# Fitting a nanobody to the active-site face of thioredoxin

The surface covered by this nanobody was mostly loops: an exposed tryptophan beside the active-site cysteines, a neighbouring stretch of backbone available for hydrogen bonding, and a polar patch to one side. The target was a thioredoxin from the Terrabacteria group.

Target sequence: MKHITNKAELDQLLSTNKKVVVDFYANWCGPCKILGPIFEEVAQDKKDWTFVKVDVDQANEISSEYEIRSIPTVIFFQDGKMADKRIGFIPKNELKELLK

Starting nanobody: EVQLVESGGGVVQPGGSLRLSCAASGFTISSKALYWYRQAAGIERELIASINNDGRTRYVDSVKGRFTISRDNSENTMYLQMNSLRAEDTGLYYCASYVPGPGGGFGALYLYWGQGTLVTVSS

Backbone model:
């Protein structure tokens, strides 16, 4: 699981990967702690997507750029552009469907 | 019922100091991360400092070494000590915390903030 801490790193990853999904989280966030293991488990099944985690407390610039005002927030990128944004906890089956 | 009330703003000369307070009610801050944002005229609200529940702090580069965030869990209050103030520090200062939404602990936490306290640094 790749953890991104700066904007340049995320921009490079988006430019080189066609399908990227990003989990915006914080270590003290209860719903984020429940989503985290689900996100990692689905990553093992959905290998055509690049799974990335961003800690909002360590990556302020990224969180500001994408206007993250709730956590967890999951953003889906296709061809370097935001394709979808989901606020809050996502059950495993729903996350798999969003990544078909 | 959840409230965050900022206070301590005012007018100061460049180089001066102010101490902002953020009084929380309707929830306990002891298990929460807390944030200071500021908003200058015509600019979007920006995060400038944070303190998590174990006391670890982070600052944006523009305030590092000048501003100190702190918390007093027994008083349910957070503070921002601002030293060496500059004209560009002028703005409305908000404290914030993530609060559960209608879905409770399994949905999402949403960023909530108060009405702000005005800091004016006049040259």
């Amino acid at each position: 699981m790749k953890h991104i801490t700066n904007k340049a790193e995320l921009d490079q990853l988006l430019s080189t990967n066609k399908k990227v999904v990003v989990d915006f989280y914080a270590n003290w966030c209860g719903p984020c702690k429940i989503l985290g293991p689900i996100f990692e488990e689905v990553a093992q099944d959905k290998k055509d997507w690049t799974f990335v985690k961003v800690d909002v407390d360590q990556a302020n610039e990224i969180s500001s750029e994408y206007e993250i005002r709730s956590i967890p927030t999951v953003i889906f990128f296709q061809d370097g552009k935001m394709a979808d944004k989901r606020i809050g906890f996502i059950p495993k089956n729903e996350l798999k469907e969003l990544l078909k | 019922e959840v409230q965050l009330v900022e206070s301590g703003g005012g007018v100061v000369q460049p180089g001066g100091s102010l101490r902002l307070s953020c009084a929380a009610s309707g929830f306990t801050i002891s298990s929460k991360a807390l944030y200071w944002y500021r908003q200058a005229a015509g600019i979007e609200r920006e995060l400038i400092a944070s303190i998590n529940n174990d006391g670890r702090t982070r600052y944006v580069d523009s305030v590092k070494g000048r501003f100190t965030i702190s918390r007093d869990n027994s008083e349910n209050t957070m503070y921002l000590q601002m030293n060496s103030l500059r004209a560009e520090d002028t703005g409305l200062y908000y404290c914030a915390s993530y609060v559960p939404g209608p879905g409770g602990g399994f949905g999402a936490l949403y960023l909530y903030w108060g009405q702000g306290t005005l800091v004016t640094v006049s040259s």

All structures and binding outcomes here were predicted by computer from a modelled interface, and none was measured. Residues are numbered sequentially along each chain, without an antibody scheme.

At the start, the binder's CDR3 ran along target Arg69 to Ile71 and reached Trp28 and Phe89. CDR1 met target Trp28 and Asp57, CDR2 met Asp57 and Gln58, and framework Leu47 rested on target Asn60. Each trial was compared with the parent sequence, meaning the best design up to that point.

## CDR3 along target Ser70 and Phe89

Trial 1 combined p.Asn52Asp in CDR2 with p.Tyr110His in CDR3. Asn52 had grazed target Trp28, while Tyr110 had lain against target Ser70 and Ile87. Predicted affinity increased, and both mutations were kept. Asp52 had no stable contact, whereas His110 gave up Ile87 and added a hydrogen bond to Ser70. A smaller, polar ring plausibly suited the serine, although neither mutation was tested alone.

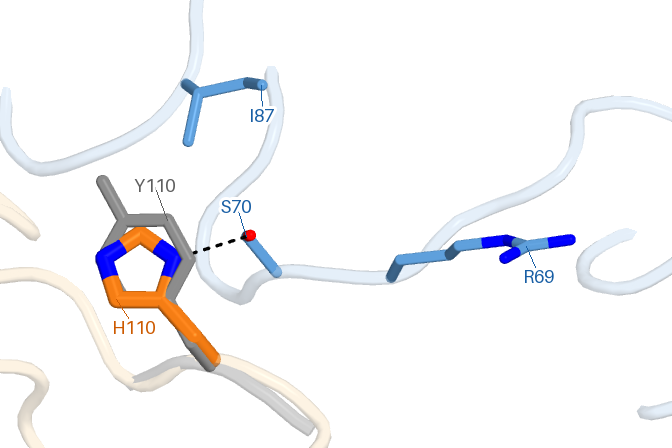
The p.Tyr110His site, with the old side chain in gray, the new one in orange, and target Arg69, Ser70 and Ile87 in blue. The close-ups each come from a single predicted structure, whose polar contacts are dashed; only those that persist from model to model count as bonds in the text.

Trial 2 introduced p.Tyr98Arg and p.His110Arg. Tyr98 had contacted target Trp28, Ser70 and Ile71, and His110 had hydrogen-bonded to Ser70. The variant scored far below the parent sequence. It could not be placed reliably on the target, so there were no new contacts to read. Losing the histidine's bond or adding two positive charges close together may have been responsible.

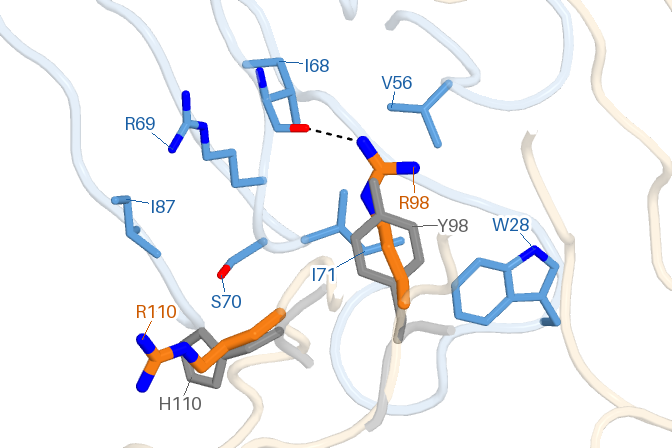
Mutations p.Tyr98Arg and p.His110Arg, with target Trp28, Arg69, Ser70 and Ile71.

In trial 3, p.Tyr35Asn replaced the CDR1 tyrosine that hydrogen-bonded to target Asp57, and p.Gly107Leu replaced a glycine whose backbone paired with that of target Phe89. Predicted affinity was lower, and the binding orientation became uncertain. Asparagine was perhaps too short to reach Asp57, and leucine may have crowded the loop.

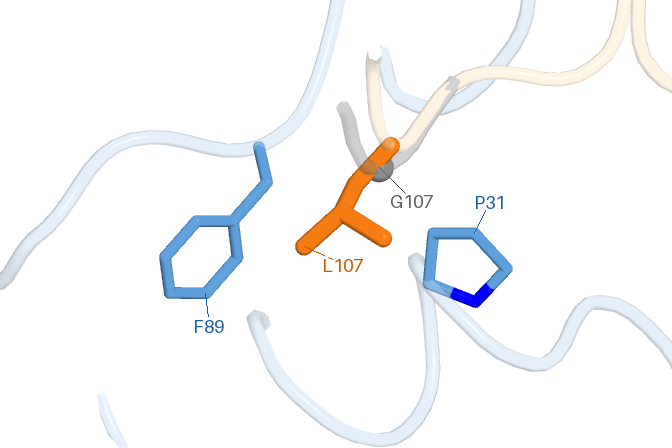
The p.Gly107Leu site beside target Pro31 and Phe89.

Trial 4 changed the same glycine and its neighbour with p.Gly107Thr and p.Ala108Ile. Ala108 had lightly touched target Pro31, Ile71, Pro72 and Gly88. This was a much poorer predicted binder, with no dependable docking geometry. Both new residues were beta-branched, which restricts the backbone, and they probably fitted badly where the loop ran close to the target.

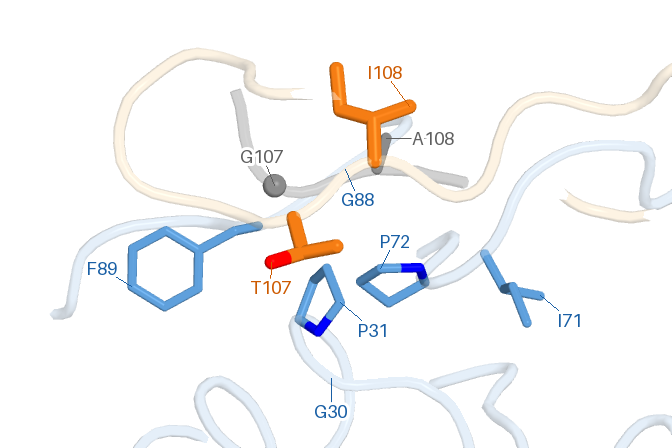
Mutations p.Gly107Thr and p.Ala108Ile overlaid on the parent's pose, near target Pro31, Ile71, Pro72 and Phe89.

## Around target Trp28

Trial 5 paired p.Asn53Pro with p.Tyr98Arg. Asn53 in CDR2 had only brushed target Trp28, and Tyr98 had sat against Trp28, Ser70 and Ile71. Predicted affinity was higher, and this became the parent sequence. Pro53 now packed against Trp28, and Arg98 retained Trp28 and Ile71. Binder His110 shifted its packing from target Ser70 to Arg69, and binder Leu111 gained another hydrogen bond to Arg69.

Proline rings often sit well on aromatic faces, which may explain part of the gain. Arg98 was evidently acceptable in this setting, suggesting that the trouble in trial 2 involved Arg110 or the combination.

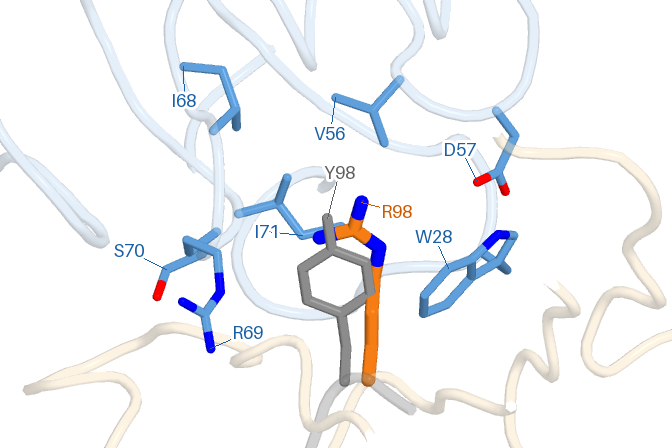
The p.Tyr98Arg site among target Trp28, Asp57, Ser70 and Ile71.

Trial 6 tested p.Ala108Gly and p.Leu109Tyr. Ala108 had made only glancing contacts, while Leu109 had packed against target Trp28 and Cys29 and shared a backbone hydrogen bond with Ile71. Predicted affinity was essentially unchanged, so the parent sequence stayed. Tyr109 preserved those interactions and added packing on Ile71. Binder Phe106 settled against target Phe89, but Gly107 lost its backbone bond there, so gains and losses may have cancelled.

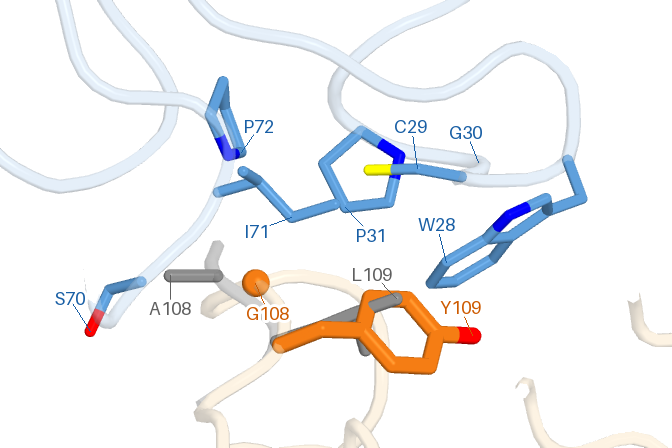
Mutations p.Leu109Tyr and p.Ala108Gly, with target Trp28, Cys29, Pro31 and Ile71.

## The CDR3 tip and target Ile87 to Phe89

Trial 7 replaced two glycines through p.Gly101Asp and p.Gly104Leu. Gly101 had made no lasting contact, and Gly104 had skimmed target Ser70 and Ile87. The variant scored above the parent sequence, and both mutations were carried forward.

Neither new side chain touched the target more than its predecessor had. Instead, the backbone bond to target Phe89 moved from binder Gly107 to Phe106, which also packed on Phe89, and binder Arg58 regained packing on target Gln58. Removing flexible glycines may have favored a different loop shape, an indirect effect that could not be assigned to either mutation.

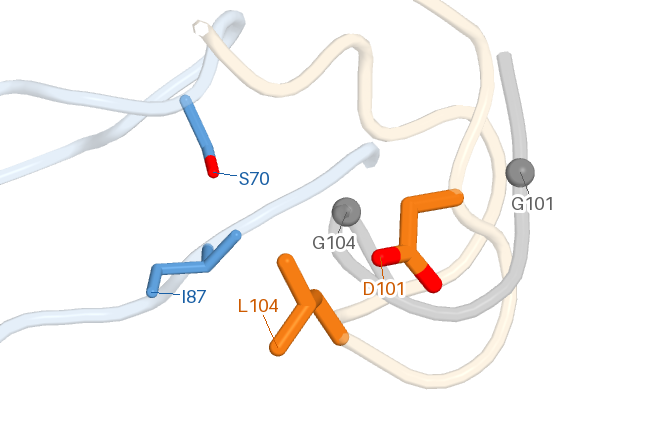
Mutations p.Gly104Leu and p.Gly101Asp, with target Ser70 and Ile87.

Trial 8 made p.Pro53Met, at the proline resting on target Trp28, and p.Gly105Thr, at a glycine just touching target Ile87 and Gly88. Predicted affinity decreased sharply, and no trustworthy complex emerged. Methionine lacked proline's rigidity and threonine may have distorted the CDR3 tip, so either could have been the cause.

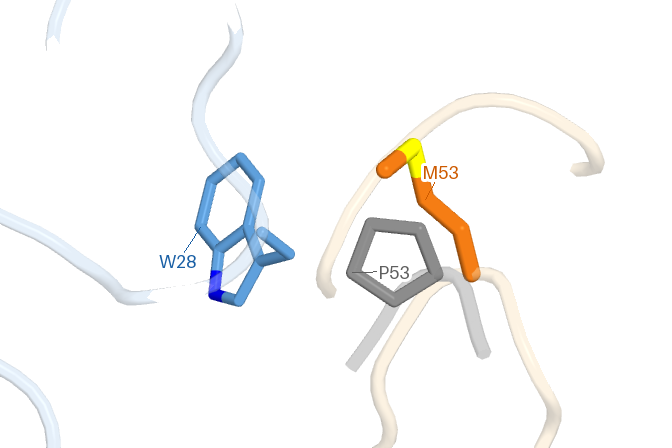
Mutation p.Pro53Met superimposed on the parent's pose beside target Trp28.

In trial 9, the mutations were p.Ala108His and p.Leu111Val. Ala108 had lain lightly against target Ile71, Ile87 and Gly88, while Leu111 had held target Arg69 through packing and backbone hydrogen bonds. The result scored far below the parent sequence and had no well-defined placement. As with isoleucine earlier, position 108 seemed short of room, though valine could also have disturbed the pairing with Arg69.

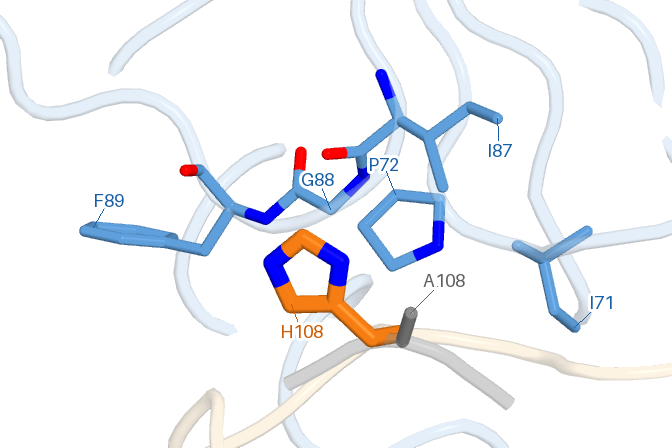
Mutation p.Ala108His laid onto the parent's pose, with target Ile71, Pro72, Ile87, Gly88 and Phe89.

Trial 10 brought together p.Phe106Asp and p.Leu109Val. Phe106 had supplied packing and a backbone bond to target Phe89, and Leu109 had contacted target Trp28, Cys29 and Ile71. Predicted affinity was much lower. Asp106 hardly reached the target, and the Phe89 bond reverted to binder Gly107. Val109 kept its backbone bond to Ile71 but lost Cys29, while binder His110 moved its packing back from target Arg69 to Ser70. Reduced hydrophobic contact at both mutated sites was the likely cost.

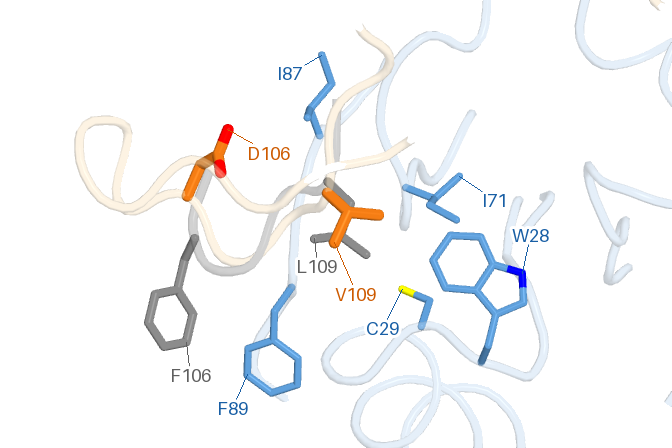
Mutations p.Leu109Val and p.Phe106Asp, with target Trp28, Cys29, Ile71 and Phe89.

## CDR2 and CDR3 on either side of Trp28

Trial 11 combined p.Asp54Tyr, at a CDR2 position with no steady contact, and p.Arg98Leu, at the arginine against target Trp28 and Ile71. Predicted affinity decreased. Yet Tyr54 gained contact with Trp28 and Leu98 kept both partners, with only the packing of binder Tyr35 on target Asp57 lost. The contacts did not clearly explain the decline.

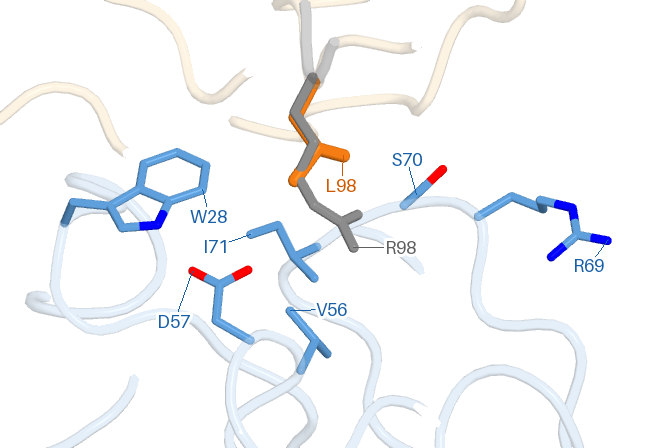
The p.Arg98Leu site, with target Trp28, Val56, Asp57 and Ile71.

Trial 12 added aromatic rings through p.Pro53Trp and p.Leu104Tyr. Pro53 had rested on target Trp28, and Leu104 had grazed target Ser70 and Ile87. The variant was a far poorer predicted binder. Both new residues made much the same contacts as the old ones, but binder Asp52 lost the packing it had by then acquired on Trp28, and Leu109 lost its packing on target Ile71. The added bulk may have unsettled the surrounding fit.

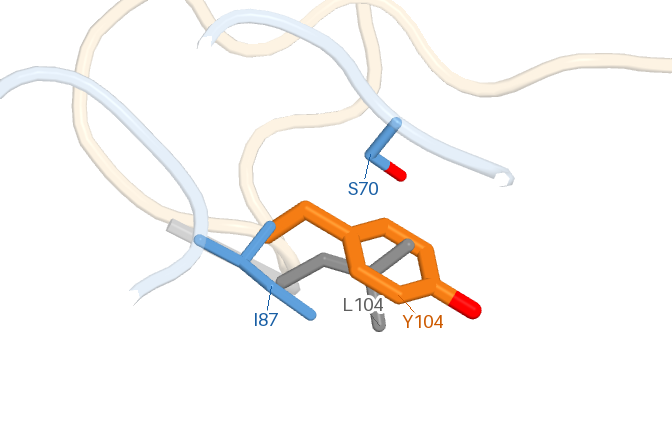
The p.Leu104Tyr site near target Ser70 and Ile87.

## The Asp57 patch and the middle of CDR3

Trial 13 tested p.Tyr35Phe and p.Leu109Ile. Tyr35 had hydrogen-bonded to and packed against target Asp57, and Leu109 had spanned target Trp28, Cys29 and Ile71. Predicted affinity decreased steeply. Lacking the hydroxyl, Phe35 scarcely touched Asp57, and binder Arg58 came off target Gln58. Ile109 kept the backbone bond to Ile71 but no longer packed on it. The missing hydroxyl was a plausible cause, as was beta-branching at 109, a feature shared with the earlier valine.

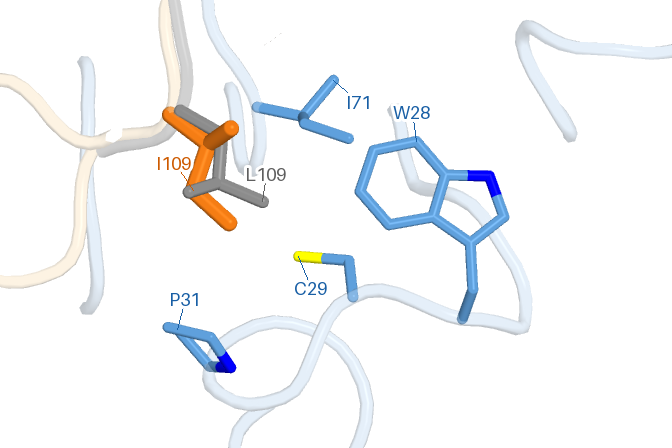
The p.Leu109Ile site, with target Trp28, Cys29, Pro31 and Ile71.

Trial 14 introduced p.Gly105Trp and p.Gly107Trp. Gly105 had brushed target Ile87 and Gly88, and Gly107 had brushed Pro31, Ile71 and Pro72. This scored far below the parent sequence, and its position on the target was unresolved. Despite their slight contacts, the glycines may have allowed a turn or close approach that tryptophan could not.

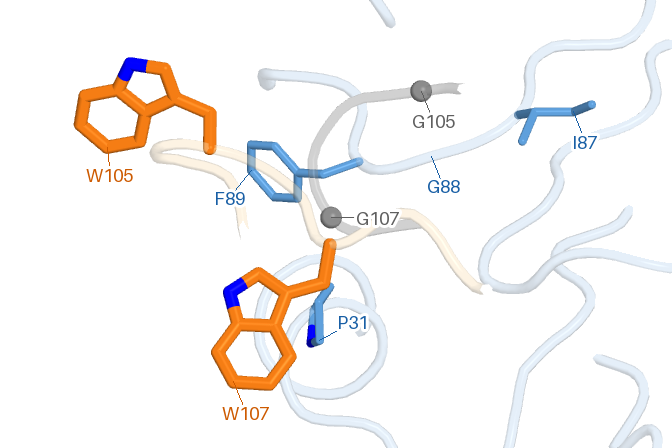
Mutations p.Gly107Trp and p.Gly105Trp overlaid on the parent's pose, with target Pro31, Ile87, Gly88 and Phe89.

In trial 15, p.Arg58Trp replaced the CDR2 arginine lying on target Gln58, and p.Gly107Pro replaced the glycine near target Pro31. Predicted affinity was far lower, again without a reliable binding mode. Every variant that replaced Gly107 had lost its defined placement, which suggested a need for glycine, although each had carried a second mutation.

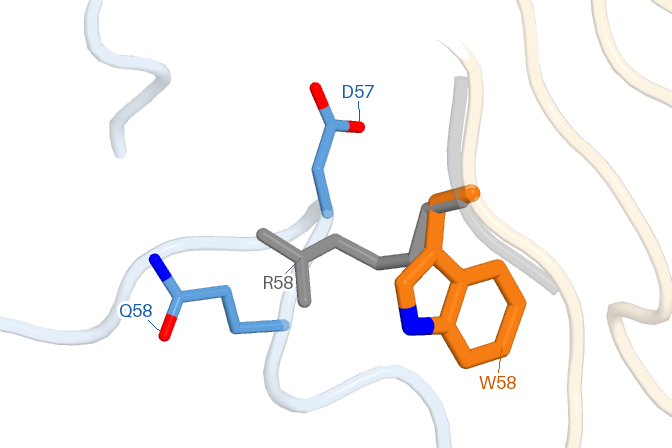
Mutation p.Arg58Trp superimposed on the parent's pose beside target Asp57 and Gln58.

Trial 16 applied p.Tyr35Trp and p.Arg58Lys to the residues contacting target Asp57 and Gln58, respectively. It gave a much poorer predicted binder that could not be docked with confidence. Like asparagine and phenylalanine, tryptophan probably could not reproduce the tyrosine's bond to Asp57. The lysine's share in the result remained unknown.

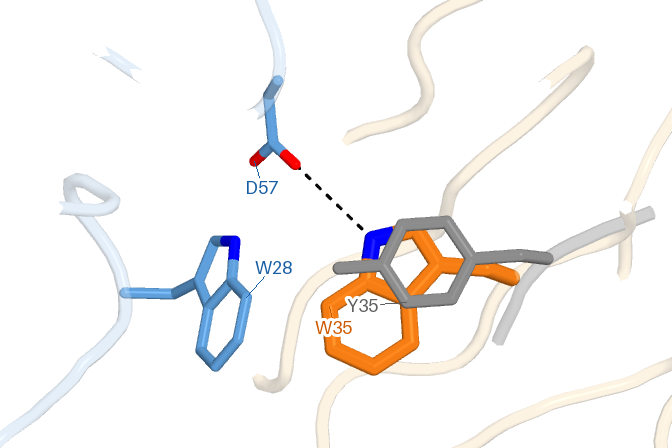
The p.Tyr35Trp site, with target Trp28 and Asp57.

## The interface as a whole

The best design was the one from trial 7, with predicted affinity far higher than at the start and a confidently modelled interface. It carried p.Asn52Asp, p.Asn53Pro, p.Tyr98Arg, p.Gly101Asp, p.Gly104Leu and p.Tyr110His.

Its sequence: EVQLVESGGGVVQPGGSLRLSCAASGFTISSKALYWYRQAAGIERELIASIDPDGRTRYVDSVKGRFTISRDNSENTMYLQMNSLRAEDTGLYYCASRVPDPGLGFGALHLYWGQGTLVTVSS

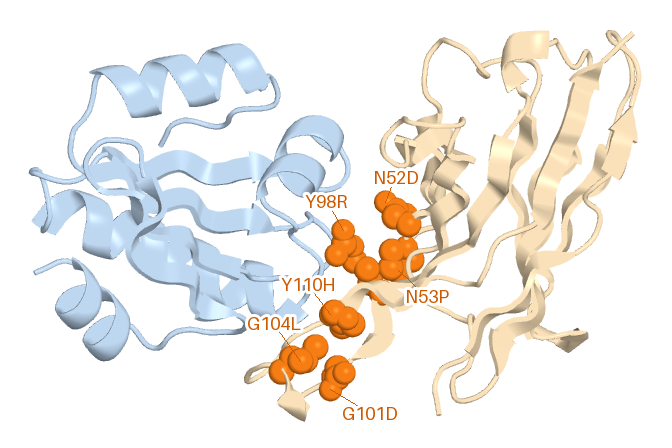
The whole complex, with the target in pale blue, the binder in pale orange and side chains that differ from the start as orange spheres.

The predictions favored a CDR3 that paired its backbone with the target's: binder Phe106 with Phe89, Leu109 with Ile71, and Leu111 with Arg69. Large hydrophobic side chains without beta-branching appeared to suit these positions. Alongside them, binder His110 offered a compact polar partner for target Ser70, and framework Trp113 rested on target Arg69.

Target Trp28 was surrounded by binder Ala33, Asp52, Pro53, Arg98 and Leu109, with compact proline favored at 53. On the polar side, the predictions favored Tyr35, with its hydroxyl, for target Asp57, along with Arg58 against Gln58.

Because mutations came in pairs, these preferences were inferences. With that caveat, the predictions argued against more aromatic bulk in CDR2, anything larger than alanine at 108, and replacing Gly105 or Gly107, while leaving room for side chains at 101 and 104.